# Nanobody designs against a STAS/SEC14 domain protein

The target is a STAS/SEC14 domain-containing protein from Myxococcota.

Target sequence: MSECIFKWVKKDDLMVGVNTAGPIDDKTWAAFMEDFTAGDFSYYIGGTLGILEVSPVQRRQAAVALREHSMGLVVITDDVLVRGVVTAVSWLGAKVRSFAWKDFDRAMDHINIVDRKQEVTEILDRLRAECLAELEAQREERRRSLHG

Starting nanobody, numbered sequentially: QVQLQESGGGLVQAGGSLRLSCAASGRTSSIVVVGWFRKAPGKEREFVAAIVLGSGITYYADSVKGRFAFSRDNAKNTVYLQMNSLKPEDTAVYYCVAVAAVDDEYTLLGYKKYWGQGTQVTVSS

All structures and binding outcomes are computed predictions, not measurements.

## 1. V52G, Y59F and Y111V

Versus the starting nanobody, the V52G/Y59F/Y111V variant is probably a much weaker binder. No reliable complex emerges. The changes remove the valine lying against target G84, T87 and A88, the hydroxyl available to hydrogen-bond with target T87, and the ring covering target V85. Any of these losses could contribute.

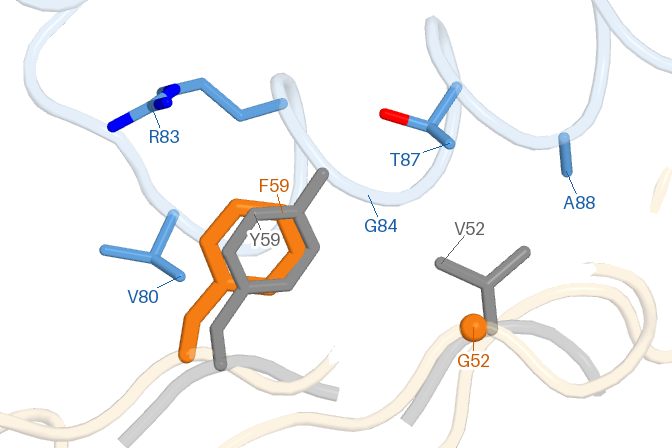
Y59F and V52G beside target V80, G84 and T87, with old side chains gray, new ones orange and target residues blue. Here and below, any dashes link polar atoms that lie close in one sampled model; the description keeps to bonds found in a majority of the models.

## 2. V33S and Y111A

V33S with Y111A sharply lowers predicted affinity, leaving the binder's placement uncertain. Both original side chains touch target V85, and binder V33 also meets target G84. Smaller replacements plausibly leave this nonpolar patch poorly covered.

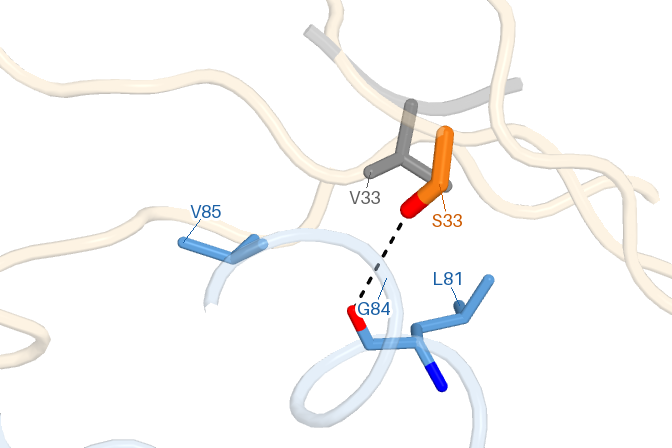
V33S beside target L81, G84 and V85.

## 3. Y111F

The model suggests that Y111F leaves affinity higher than before. This CDR3 ring keeps target V85 and now reaches V89, suggesting that the greasy surface suits a ring without a hydroxyl. Binder V32 gains target A88 and binder E105 pairs with target R67, while binder L108 leaves target V86. The change is carried forward.

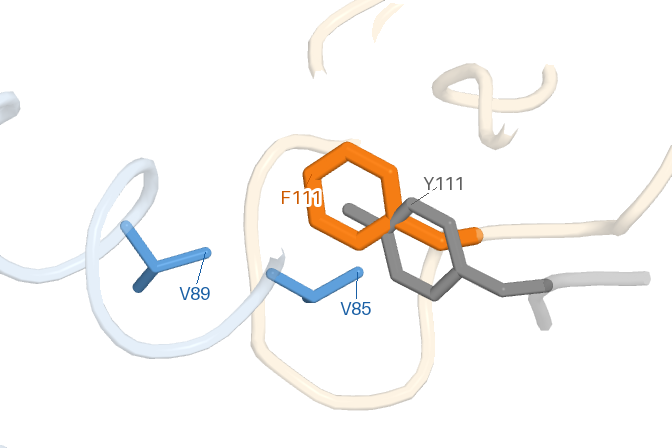
Y111F beside target V85 and V89.

## 4. Y59L and D103G

Y59L with D103G greatly weakens the modelled interface. Leucine only grazes target V80, against which the tyrosine rests. Binder position 103 has little contact with target R59 before or after, but glycine may loosen CDR3. Binder E105 loses its salt bridge to target R67, although binder L108 regains target V86.

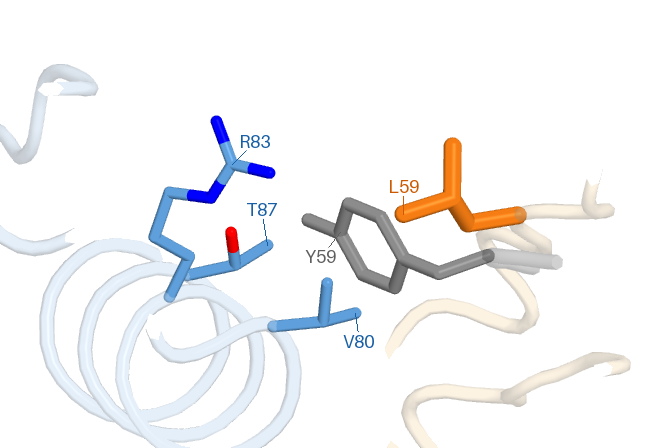
Y59L beside target V80, R83 and T87.

## 5. K113E

The K113E variant, modelled with the target, is seemingly a far weaker binder. Glutamate touches target L81 as lysine does, but the pose shifts. Lysine pairs with target D79 in the starting complex, so repulsion from that acid is a plausible cause.

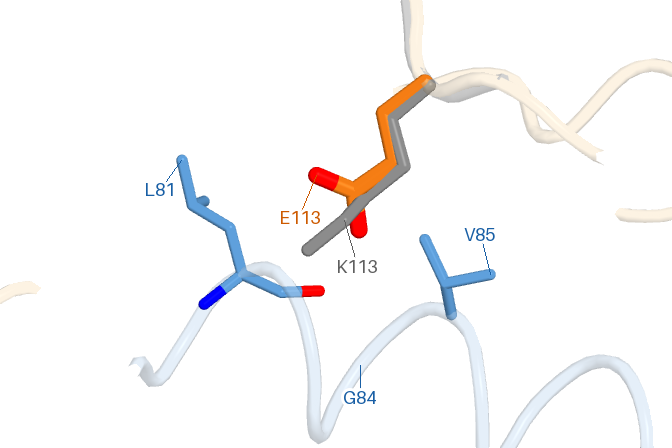
K113E beside target L81, G84 and V85, with the old binder laid onto the new pose.

## 6. G54E, Y59L and L109K

Variant G54E/Y59L/L109K behaves in the prediction as a severely compromised binder, with no dependable pose. Charges replace a glycine at the edge of target W91 and a leucine nestled against target W29 and V54, where burying a lysine would be costly. The ring on target V80 also goes.

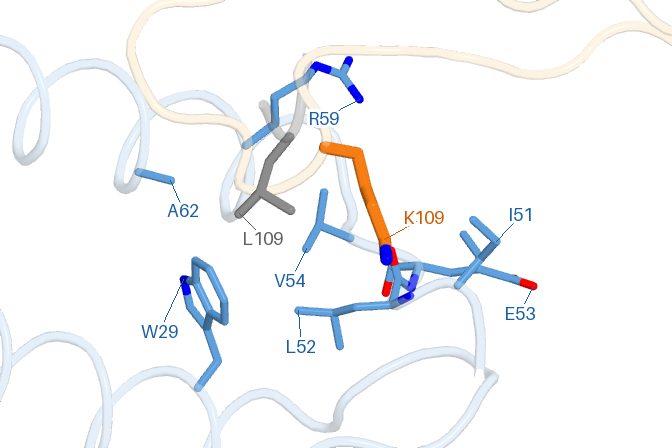
L109K near target W29 and V54, with the variant laid onto the earlier design's pose.

## 7. V32L, V52S and V99I

Versus the best design so far, V32L/V52S/V99I probably binds much more weakly. Binder L32 keeps target A88, and binder I99 keeps target L81 and V85. Serine 52 hydrogen-bonds to the target backbone at G84 and A88, but these bonds may not repay the burial of a polar group. Despite gains elsewhere, binder F111 loses target V89 and binder K113 loses target L81.

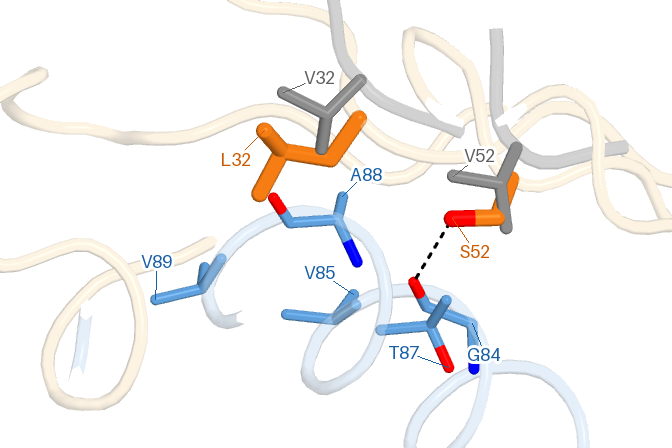
V52S and V32L beside target G84, T87 and A88.

## 8. S55P, Y59R and G110L

With S55P, Y59R and G110L, predicted affinity falls steeply. Proline preserves contact with target W91, and leucine settles against target R59. The new arginine hydrogen-bonds to target T87 but gives up V80 and approaches R83, which may repel it. Binder V32 and L109 also lose target A88 and V54, respectively.

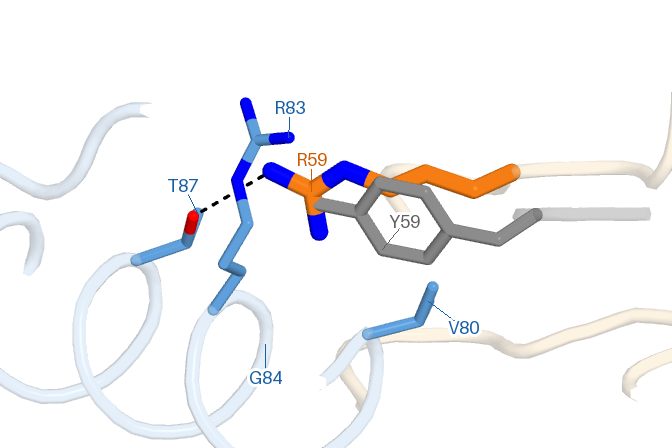
Y59R beside target V80, R83 and T87.

## 9. A50M and I57N

The model suggests that A50M with I57N raises affinity. Alanine 50 scarcely reaches the target, whereas methionine covers target V80, L81 and G84, possibly filling a gap. Binder position 57 only brushes target T87 in either form. Binder Y59 loses target V80 and the E105 salt bridge disappears. Both changes are kept, though neither can be credited alone.

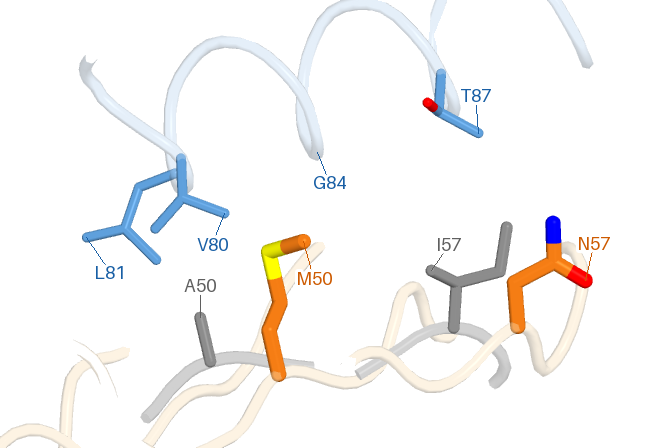
A50M and I57N beside target V80, L81, G84 and T87.

## 10. V99L and V102S

V99L with V102S substantially weakens the predicted interface, and no trustworthy pose remains. Binder V99 sits on target L81 and V85, where a longer side chain may fit poorly. Binder V102 hardly meets target R59, so any effect of serine may come through loop shape.

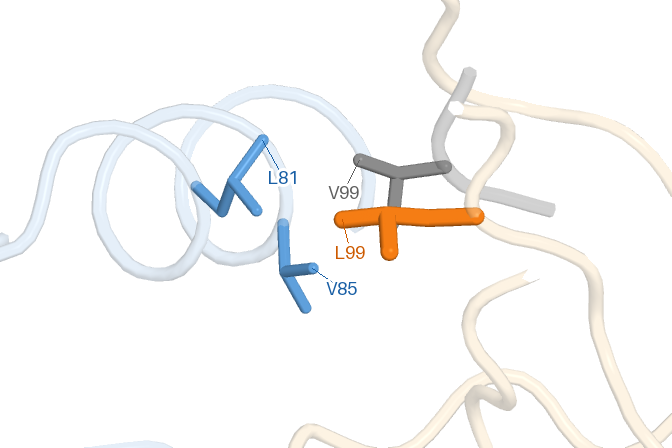
V99L beside target L81 and V85.

## 11. M50A and K113Y

In the modelled complex, M50A/K113Y appears to be a weaker binder. Tyrosine lies against target I51 and L81 but cannot replace lysine's salt bridge to D79, a possible cause of the decline. Alanine surrenders methionine's packing, while binder Y59 recovers target V80 and T87.

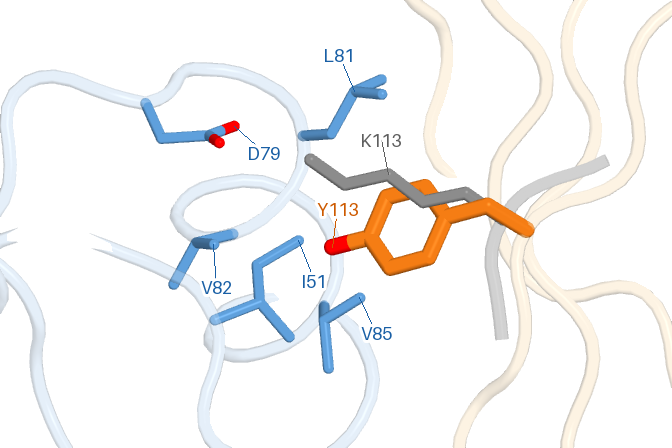
K113Y beside target I51, D79 and L81.

## 12. V33L, V97L and G110R

Variant V33L/V97L/G110R is computed to be a badly compromised binder. The leucines retain the valines' contacts with target L81, G84 and V85, but arginine brings positive charge close to target R59. The pose shifts, binder V99 loses target L81 and V85, and binder D103 loses its salt bridge to target R59. Crowding and repulsion may both contribute.

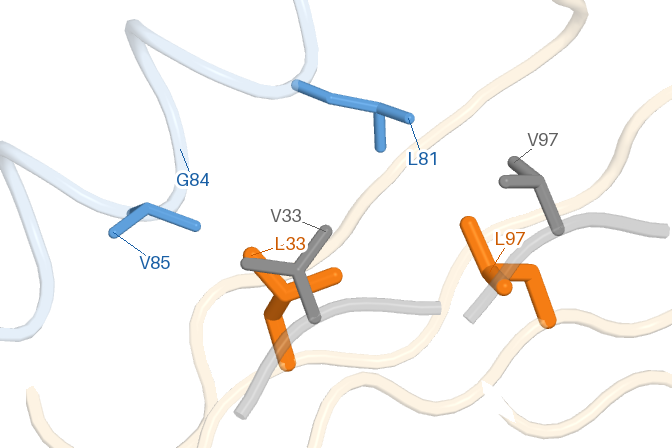
V33L and V97L beside target L81, G84 and V85.

## 13. D103H and L109F

Against the best design so far, D103H/L109F is probably far weaker. Phenylalanine keeps target W29 and V54, adding contact with A62 and a backbone hydrogen bond to R59. Histidine, however, forms no stable contact in place of aspartate's salt bridge to target R59. Binder K113 also separates from target D79, and binder V33 from target V85. These losses may outweigh the added packing.

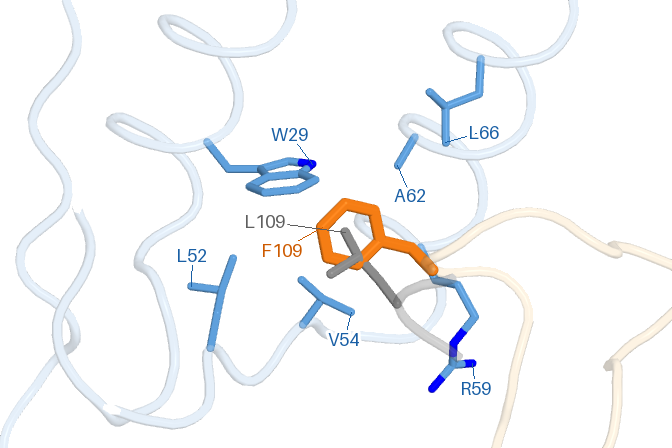
L109F beside target W29, V54, R59 and A62.

## 14. V33A, S55M and N57D

V33A, S55M and N57D together lower expected affinity considerably, with no credible placement of the binder. Alanine shortens the side chain covering target G84 and V85, methionine adds bulk by target W91, and aspartate adds charge near target T87. Their separate effects are unresolved.

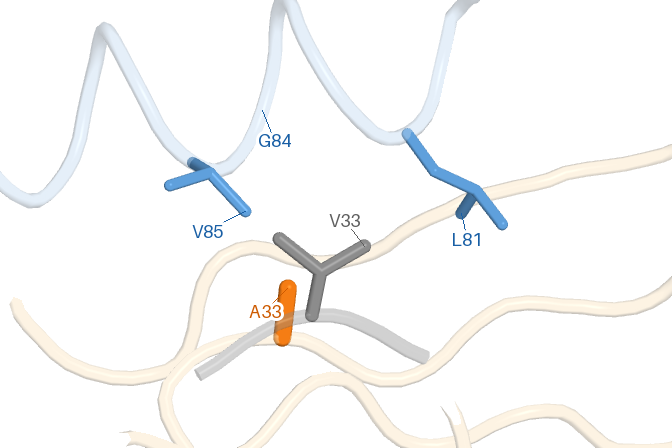
V33A beside target L81, G84 and V85.

## 15. D103Y, L109P and K113L

The model suggests that D103Y/L109P/K113L leaves affinity far lower, and it finds no convincing pose. The changes remove the charged partners of target R59 and D79. Proline replaces the leucine on target W29 and V54 and may also distort CDR3.

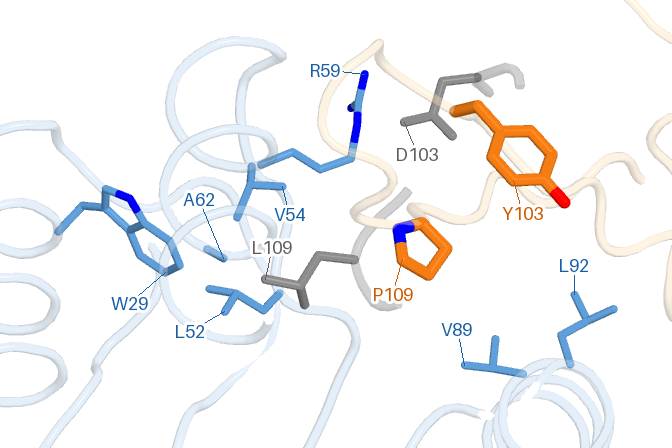
L109P and D103Y near target W29, V54 and R59, with the variant laid onto the earlier design's pose.

## 16. M50A, S55T and K113R

M50A, S55T and K113R together strengthen the modelled interface. Arginine keeps the salt bridge to target D79 and contact with L81, and adds I51. Threonine stays on target W91. Alanine gives up packing, but binder Y59 regains target V80 and its hydrogen bond to T87. Design 11 shares this reversion, so the contrast points to position 55, 113 or both. All three changes are carried forward.

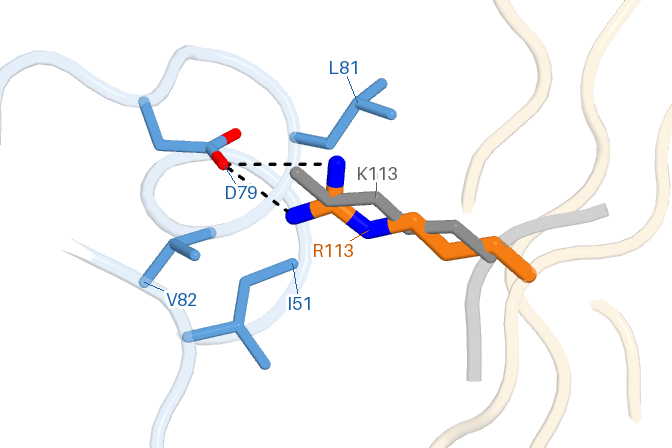
K113R beside target I51, D79 and L81.

## 17. V102Y and T107H

The V102Y/T107H variant seemingly binds much less well in the model. Tyrosine largely loses valine's contact with target R59, and histidine meets target V89 instead of A63. Binder F111 loses target V89, while binder Y106 moves from target L92 to A63, L66 and R67. The larger side chains appear to rearrange CDR3 unfavorably.

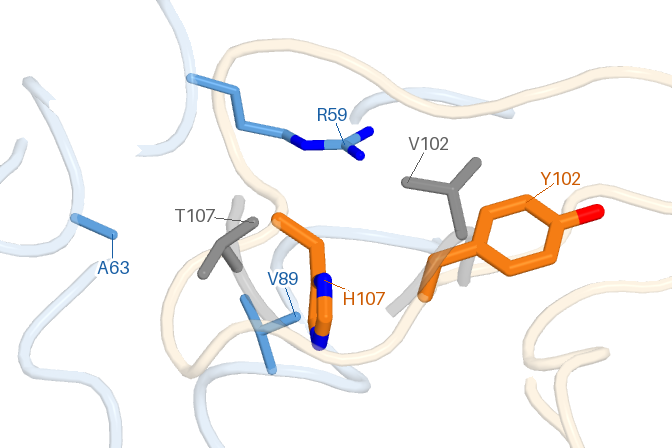
T107H and V102Y beside target R59, A63 and V89.

## 18. A50M, D103L and R113L

Variant A50M/D103L/R113L is predicted to be a heavily compromised binder, without a well-defined complex. Methionine 50 is tolerated in design 9, so suspicion falls on the leucines, which cannot form the salt bridges to target R59 and D79.

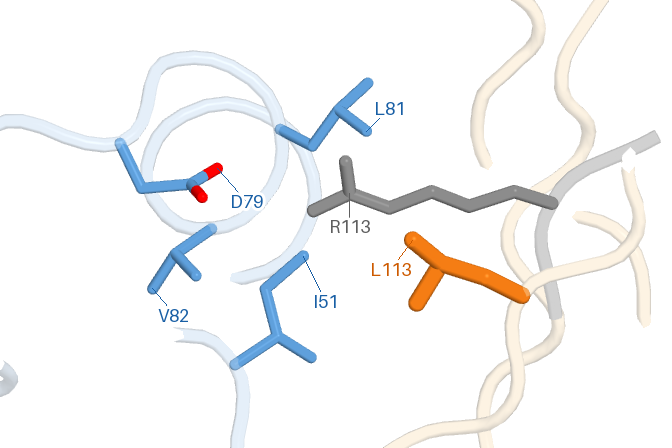
R113L beside target I51, D79 and L81.

## The final design and what the target favors

Design 16 is the best overall, carrying S55T, I57N, Y111F and K113R relative to the start. Its interface is confidently modelled and its predicted binding is far stronger.

Final sequence: QVQLQESGGGLVQAGGSLRLSCAASGRTSSIVVVGWFRKAPGKEREFVAAIVLGTGNTYYADSVKGRFAFSRDNAKNTVYLQMNSLKPEDTAVYYCVAVAAVDDEYTLLGFKRYWGQGTQVTVSS

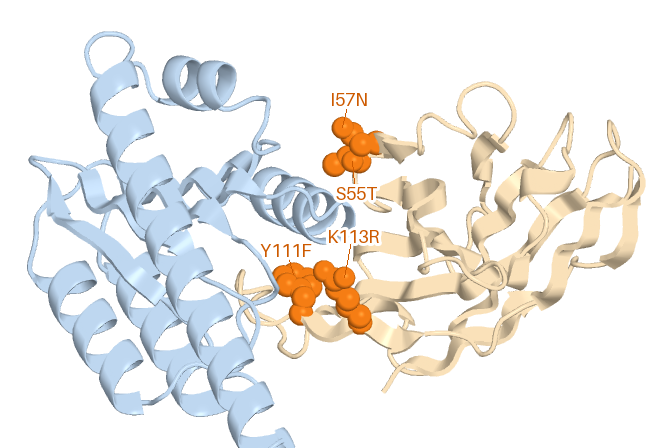
The final complex, with the target pale blue, the binder pale orange and side chains that differ from the start as orange spheres.

The predictions favor close nonpolar cover of the target helix spanning V80 to L92. Binder V32, V33, V52, V97 and V99 supply compact side chains, framework F37 and F47 cover target L81 and V80, and binder T55 meets target W91. Phenylalanine is preferred to tyrosine at binder position 111, over target V85 and V89. Binder Y59 combines packing on target V80 with a hydrogen bond to T87, and binder L109 supplies a hydrophobic contact to target V54.

Around this core, the predictions favor complementary charges: arginine or lysine at binder position 113 for target D79, and binder D103 and E105 for target R59 and R67.

They disfavor an acid at binder position 113 and, more tentatively because those changes come in groups, resizing the core valines, replacing binder Y59 or L109, adding bulk at binder positions 102 and 107, removing salt bridges, or placing positive charge beside target R59 or R83.